Side-chain swaps in a nanobody against the ribonuclease P protein

The target was the protein component of ribonuclease P, the enzyme that trims the 5′ leader from precursor transfer RNA. The site combined helical surface with neighboring loops, presenting nonpolar patches, charged side chains and exposed backbone.

Target sequence: MPPAVSVCASSGISVLRKRSDFLKAARARRQGAGSMMVQARKRDAGEAEGIRVGFTCSKKVGNAVARNRAKRRLREAARLVLPDMGRPGWDYVLIGRPSDTASRPFDGLLDDLRRALRKLHAPKP

Starting nanobody sequence: QLQLVESGGGLVQAGGSMRLSCAASRNVENYIRGWHRQAPGKQRELVAKISYLRITYADSVKGRFTISRDNTKNTVYLQMNSLKVEDTAVYYCAAYNPFYGKTYWGQGTQVTVSS

The predicted pose of the binder on its target:
């Protein structure tokens, strides 16, 4: 039964909720790309299934309204990009930056995420 | 250096079914895999593609074709049901590396649907 449309909220992507998981990601690999910073952690075997993603913002992004807007835009970018470019067994944390996350055209936000993921997952020489 | 080998094409009557396979010479689980087709005198067009969590179909094949993959065999499949004469084409499998932006193509397999 093939789906006719992409489903980002499928059983393969879930949202990070635990503070400890955010702390583990913060100590792992990271890559900046224009409007965001992306942290990526390869999980231990058996820890969890699929792709997990979390969202946060730098304190410098602004007030609660600004931070919530930035997170909403990052969440939508993840929904559109991670089904194609995320890896199962990995945690990602997308971190909003001051003035860039809220103001950048959305296609640019998507391209920033794609660039970060390419750098994070490209083979090293 | 990555090789893709299609199999399963041939002749089938309208209304019939056919399954195409495309085996890759090495691990491609992080690639976007797909099928394209080219009928005589027409441009090559996307039929279906599959990433880790996303499947896309051309409107002309929705509900009739199913793409699937078996990563343990590095193989992608196209199940084609309710075939129409209009589905007659050379079918090419593709593997796209989203991290390097390079697409690899198979040699193609003929599918002919007779009325």
């Amino acid at each position: 039964m093939p789906p006719a449309v992409s489903v980002c909220a499928s059983s393969g992507i879930s949202v990070l909720r635990k503070r400890s998981d955010f702390l583990k990601a913060a100590r792992a690999r990271r890559q900046g790309a224009g409007s965001m910073m992306v942290q990526a952690r390869k999980r231990d075997a058996g820890e969890a299934e699929g792709i997990r993603v979390g969202f946060t913002c730098s304190k410098k992004v602004g007030n609660a309204v600004a931070r919530n807007r930035a997170k909403r835009r990052l969440r939508e970018a993840a929904r559109l990009v991670l089904p194609d470019m995320g890896r199962p067994g990995w945690d990602y944390v997308l971190i909003g930056r001051p003035s860039d996350t809220a103001s950048r055209p959305f296609d640019g936000l998507l391209d920033d995420l794609r660039r970060a993921l390419r750098k994070l997952h490209a083979p090293k020489p | 250096q990555l090789q893709l080998v299609e199999s399963g094409g041939g002749l089938v009557q309208a209304g019939g079914s056919m399954r195409l396979s495309c085996a890759a010479s090495r691990n491609v689980e992080n690639y976007i895999r797909g099928w394209h087709r080219q009928a005589p005198g027409k441009q090559r067009e996307l039929v279906a593609k599959i990433s880790y969590l996303r499947i896309t179909y051309a409107d002309s094949v929705k509900g009739r074709f199913t793409i699937s993959r078996d990563n343990t065999k590095n193989t992608v499949y196209l199940q084609m049901n309710s075939l129409k004469v209009e589905d007659t084409a050379v079918y090419y499998c593709a593997a796209y590396n989203p991290f390097y932006g390079k697409t690899y193509w198979g040699q193609g397999t003929q599918v002919t649907v007779s009325s």

Every structure and outcome described here was computed by a predictive model, and none was measured. Residues are numbered sequentially along each chain, without an antibody numbering scheme.

In the starting complex, binder residues 51 to 54 in the CDR2 loop lay around target Pro83 and Asp84, with binder Tyr52 against target Ile51 and Pro88. CDR1 also touched target Asp84, while CDR3 covered target Met85 and parts of the stretch from Leu117 to Pro123. Each mutant carried one swap in the binder and was compared with the working design, the best sequence up to that point.

As far as predicted binding went, tyrosine 57 to methionine was neutral. Neither side chain made a lasting contact with the target from this CDR2 position, which probably explained the indifference. The working design kept Tyr57.

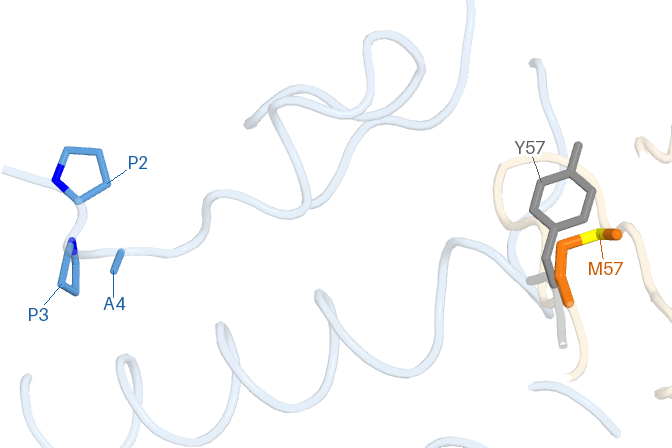
Tyrosine 57 to methionine, with the old side chain in gray, the new one in orange, and target Pro2, Pro3 and Ala4 in blue. Throughout, dashed lines are the polar contacts of just the one model drawn; the text follows the consensus of the predictions, so the two can differ.

The leucine 53 to tryptophan mutant was predicted to be strongly affinity-lowering. Binder Leu53 had nestled against target Gly12, Ile13 and Pro83, sharing a backbone hydrogen bond with Pro83. With tryptophan, the nanobody could not be placed reliably, perhaps because the large ring did not fit. Leu53 stayed.

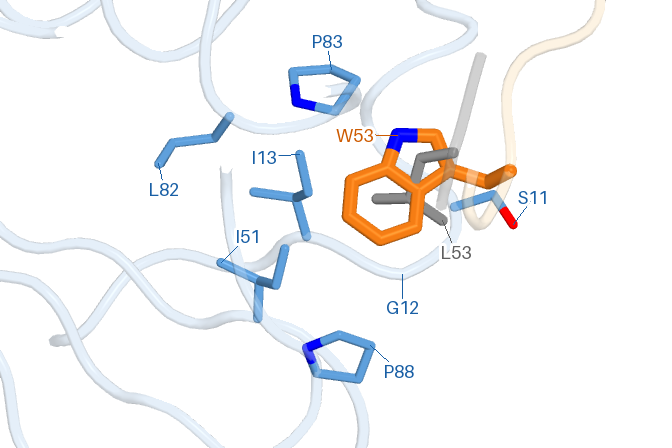
Leucine 53 to tryptophan, with target Gly12, Ile13 and Pro83.

According to the model, tyrosine 57 to lysine likely had little effect on binding. Lysine, like tyrosine, found no stable partner on the target despite its positive charge, and the swap was not kept.

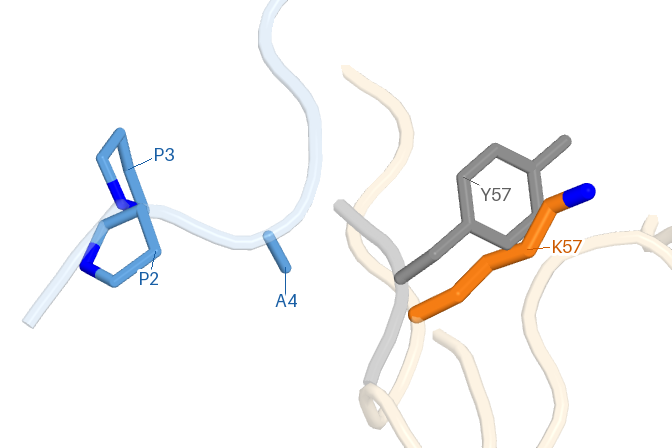
Tyrosine 57 to lysine, with target Pro2, Pro3 and Ala4.

In the phenylalanine 99 to tyrosine mutant, predicted recognition of the target was better. Phe99, in CDR3, had rested against target Met85, Leu117, Arg118 and His121. Tyrosine traded the Leu117 contact for Arg87 and added a hydrogen bond to the Met85 backbone. Its hydroxyl apparently supplied a polar anchor while preserving the ring's packing. Tyr99 entered the working design.

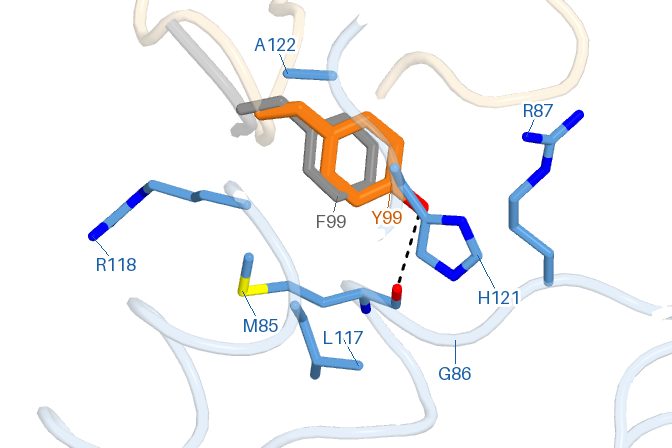
Phenylalanine 99 to tyrosine, with target Met85, Arg87, Arg118 and His121.

For modelled binding, arginine 54 to tyrosine was highly detrimental. Binder Arg54 had lain along target Pro83 and Asp84, forming a salt bridge with Asp84 and a hydrogen bond to the Leu80 backbone. Tyrosine had no charge to offer the aspartate, and the model found no convincing complex. Arg54 was retained.

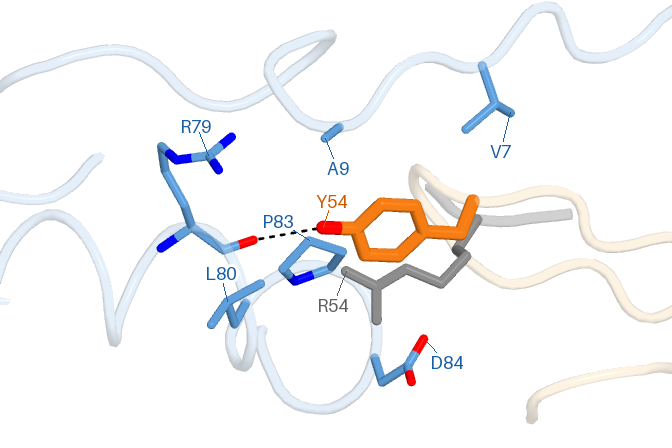
Arginine 54 to tyrosine, with target Leu80, Pro83 and Asp84.

The tyrosine 100 to threonine mutant was computed to be affinity-enhancing. Binder Tyr100 had leaned on target Pro123, whereas the smaller threonine made no consistent contact, so the contacts did not explain the gain. Thr100 joined Tyr99 in the working design.

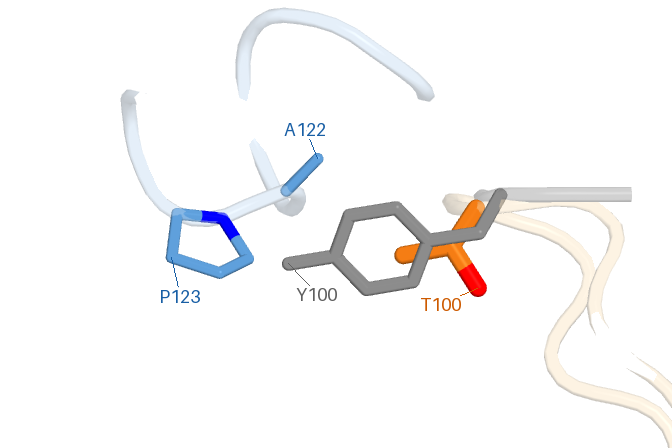
Tyrosine 100 to threonine, with target Ala122 and Pro123.

By the model's account, isoleucine 32 to valine likely diminished binding. Ile32, in CDR1, had touched target Asp84. Valine, shorter by one carbon, seemed unable to bridge the gap, and isoleucine was kept.

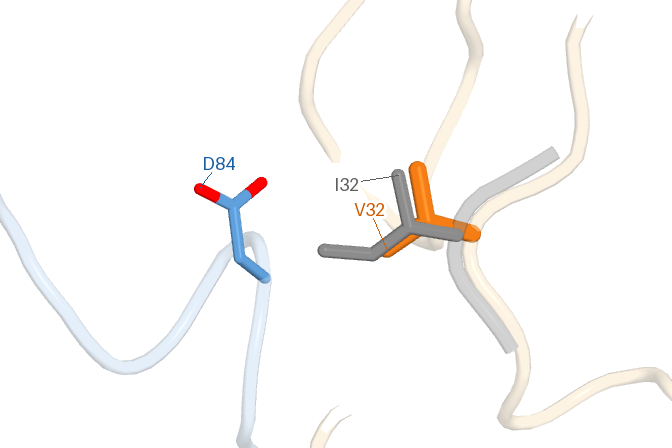
Isoleucine 32 to valine, with target Asp84.

In the arginine 54 to methionine mutant, computed recognition was far poorer. Arginine had paired with target Asp84 and, in this working design, hydrogen-bonded to the backbone of Arg79 and Leu80. Methionine only grazed target Val7, Cys8, Pro83 and Asp84. A long, flexible chain without the charged tip appeared insufficient, and the swap was dropped.

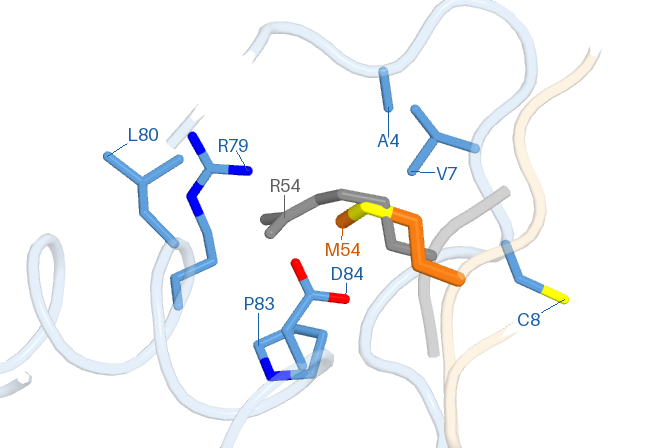
Arginine 54 to methionine, with target Arg79, Leu80, Pro83 and Asp84.

In terms of expected binding, serine 51 to methionine was severely detrimental. Binder Ser51 had sat against target Asp84, hydrogen-bonding to it and to the Pro83 backbone. Methionine added bulk and removed the hydroxyl, either of which might explain why the mutant had no well-defined position on the target. Ser51 remained.

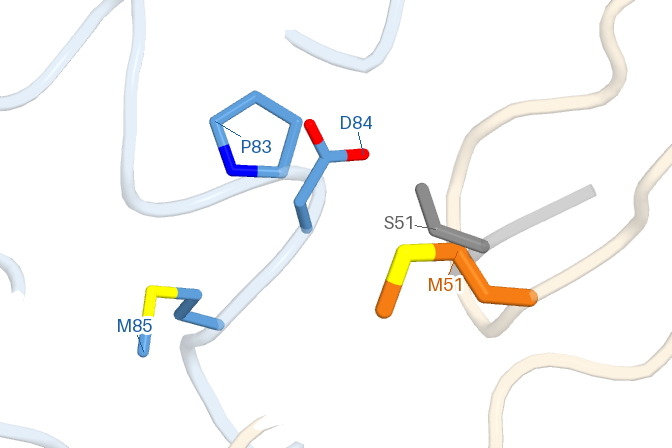
Serine 51 to methionine, with target Pro83, Asp84 and Met85.

The model classed arginine 54 to threonine as sharply affinity-lowering. The nanobody shifted on the target, and threonine merely brushed target Val7, Pro83 and Asp84. Though polar, it was presumably too short to replace arginine's hydrogen bonds, and it could form no salt bridge. The working design was unchanged.

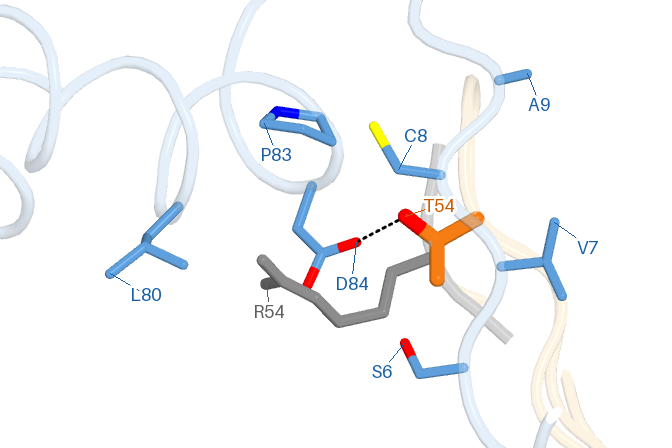
Arginine 54 to threonine, with target Val7, Pro83 and Asp84.

Judging from the prediction, serine 51 to histidine likely diminished binding greatly. Histidine can form hydrogen bonds, yet no dependable bound arrangement emerged. This suggested that the space beside target Pro83 and Asp84 called for smallness as well as polarity, and serine was kept.

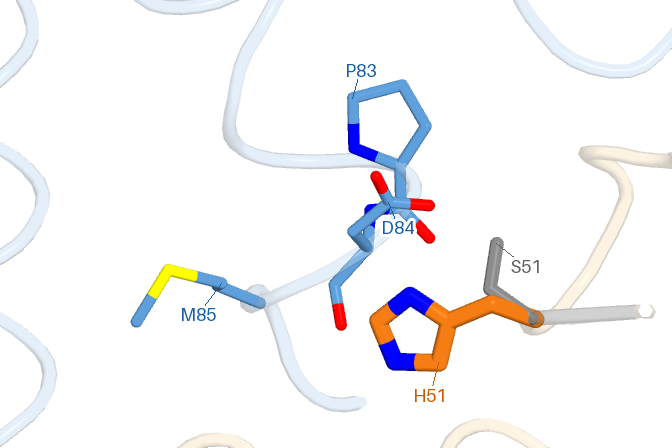
Serine 51 to histidine, laid onto the earlier design's pose, with target Pro83, Asp84 and Met85.

In the tyrosine 99 to phenylalanine mutant, modelled recognition was much poorer. The ring still met target Met85, Arg87 and His121 and regained Leu117, but it lost Arg118, Ala122 and the hydrogen bond to the Met85 backbone. Reversing the earlier swap, now with binder Thr100 present, again pointed to the value of the hydroxyl. Tyr99 stayed.

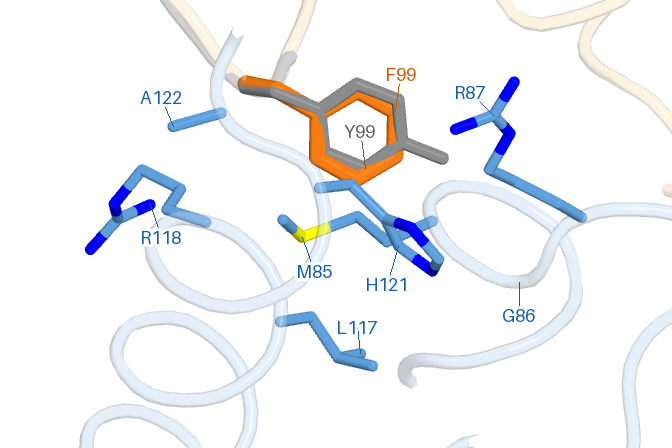
Tyrosine 99 to phenylalanine, with target Met85, Leu117, Arg118 and His121.

As far as predicted binding went, tyrosine 99 to histidine was detrimental. Histidine preserved the hydrogen bond to the target Met85 backbone and most of the packing, and also hydrogen-bonded to target Arg87. However, it lost target Ala122, and binder Arg54 lost its bond to the target Arg79 backbone. The smaller ring seemed only a partial substitute and was not adopted.

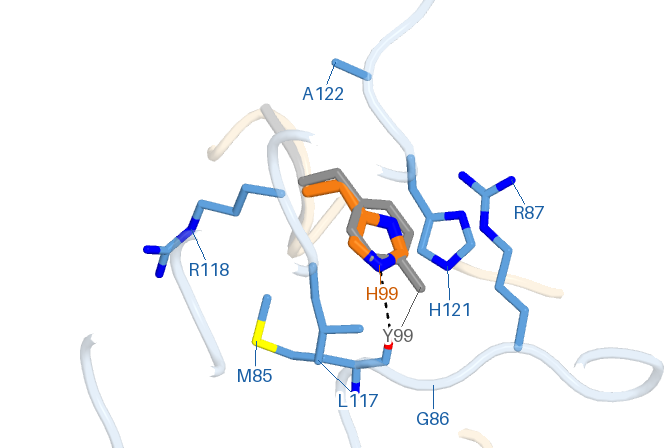
Tyrosine 99 to histidine, with target Met85, Arg87 and Ala122.

The serine 51 to tyrosine mutant was predicted to lower affinity by a wide margin. The model could not settle on a placement for it. Tyrosine carried a hydroxyl, but at the far end of a ring that probably could not fit where serine had bonded to target Pro83 and Asp84. The swap was set aside.

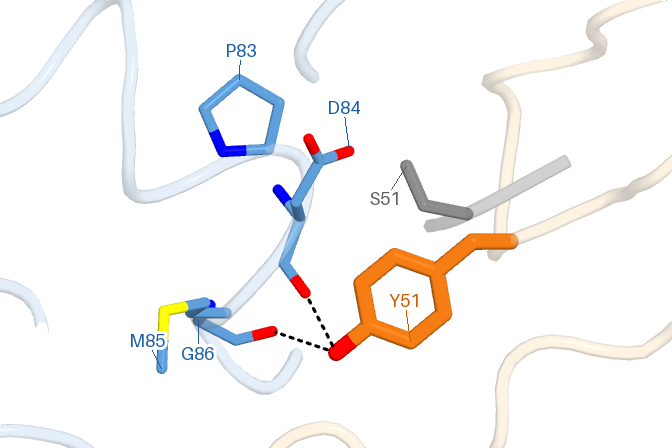
Serine 51 to tyrosine, with target Pro83, Asp84, Met85 and Gly86.

According to the model, leucine 53 to glutamine likely caused a large loss of binding. Glutamine kept leucine's contacts with target Gly12, Ile13 and Pro83 and added a backbone hydrogen bond with Ala9, although binder Arg54 let go of the target Arg79 backbone. These changes hardly explained so large a drop, which may have reflected the cost of burying a polar amide on a nonpolar patch. Leucine was retained.

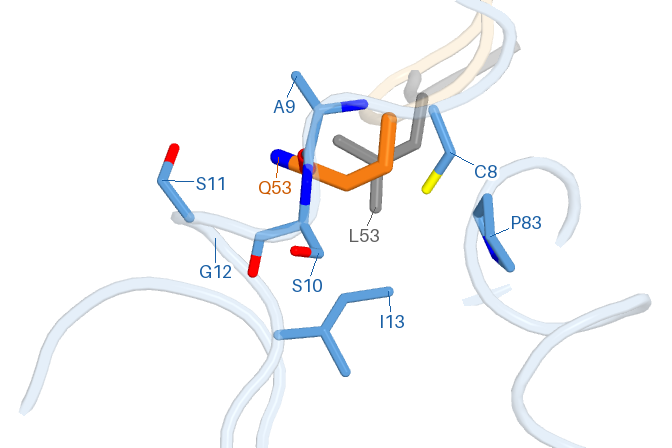
Leucine 53 to glutamine, with target Ala9, Gly12, Ile13 and Pro83.

In the tyrosine 99 to asparagine mutant, expected recognition was far poorer. No trustworthy complex was obtained. The short amide presumably could not fill the space that the ring had occupied among target Met85, Arg87, Arg118, His121 and Ala122. The working design kept tyrosine.

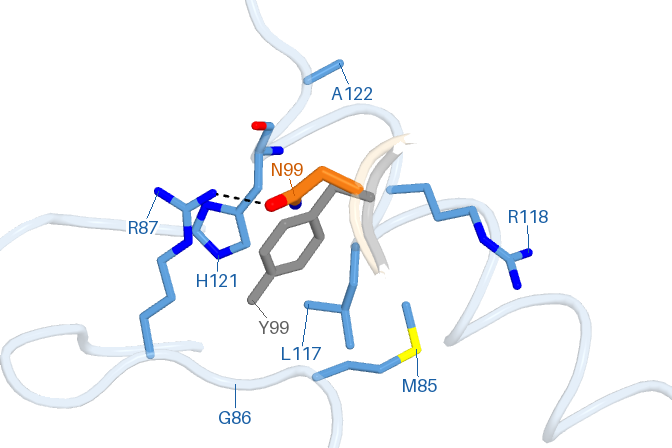
Tyrosine 99 to asparagine, with target Met85, Arg87, Arg118 and His121.

For computed binding, arginine 54 to phenylalanine was strongly detrimental. The ring lay against target Ala9, Pro83 and Asp84, but the salt bridge and the hydrogen bonds to the target backbone were gone. Packing alone apparently could not compensate, and arginine stayed.

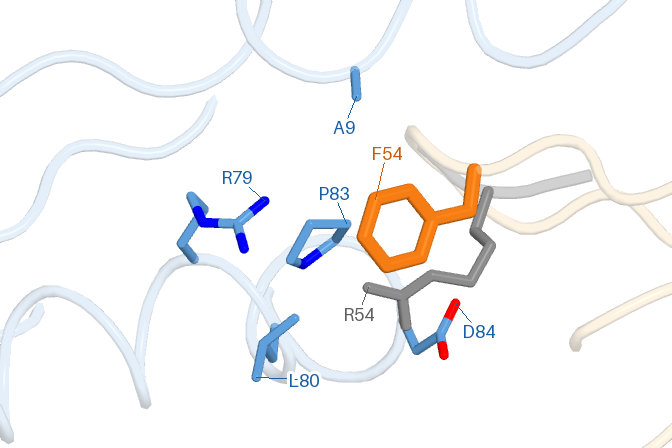
Arginine 54 to phenylalanine, with target Ala9, Pro83 and Asp84.

The glycine 101 to glutamate mutant was predicted to be affinity-enhancing. Gly101, in CDR3, had made no persistent contact. Glutamate reached target Arg118, lying against it and forming a salt bridge, so the gain plausibly came from giving that positive charge a partner. Glu101 was carried forward.

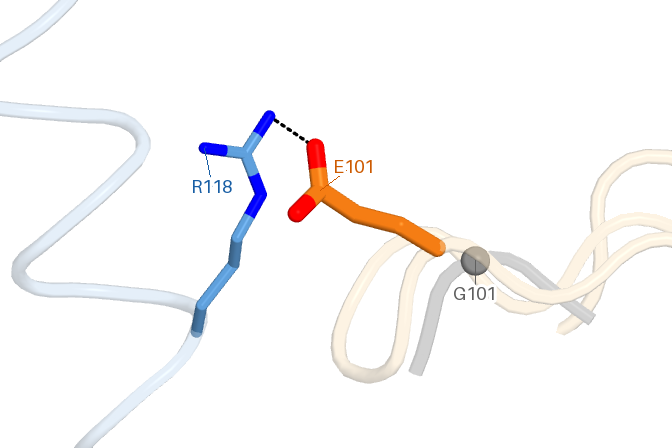
Glycine 101 to glutamate, with target Arg118.

The best design overall thus combined Tyr99, Thr100 and Glu101, all in CDR3. It was predicted to bind far better than the starting nanobody, and its interface was modelled with confidence. In that complex, binder Thr100 did touch target Pro123, binder Asn30 met target Arg87, and binder Pro98 rested on target Met85 while its backbone hydrogen-bonded to target Arg118.

Final nanobody sequence: QLQLVESGGGLVQAGGSMRLSCAASRNVENYIRGWHRQAPGKQRELVAKISYLRITYADSVKGRFTISRDNTKNTVYLQMNSLKVEDTAVYYCAAYNPYTEKTYWGQGTQVTVSS

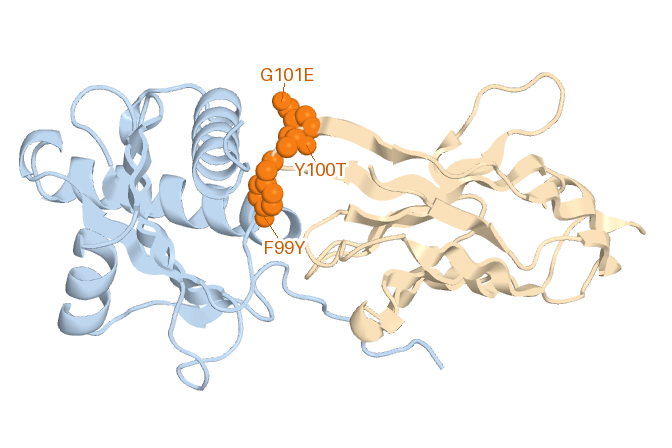
The whole final complex, with the target in pale blue, the binder in pale orange, and side chains that differ from the start as orange spheres.

Taken together, the predictions favored a binder that held target Pro83 and Asp84 closely through CDR2. That meant a small hydrogen-bonding serine at binder position 51, a medium-sized nonpolar leucine at 53, and an arginine at 54 to pair with the aspartate and reach the target backbone. Nearby, isoleucine was preferred to valine at 32, while position 57 tolerated both replacements tried. In CDR3, the predictions favored tyrosine at 99 for its combination of ring and hydroxyl, threonine over tyrosine at 100, and a glutamate at 101 facing target Arg118. They disfavored bulk at 51, a very large or polar side chain at 53, uncharged replacements at 54, and a residue at 99 that was smaller than tyrosine or could not hydrogen-bond to the backbone of target Met85.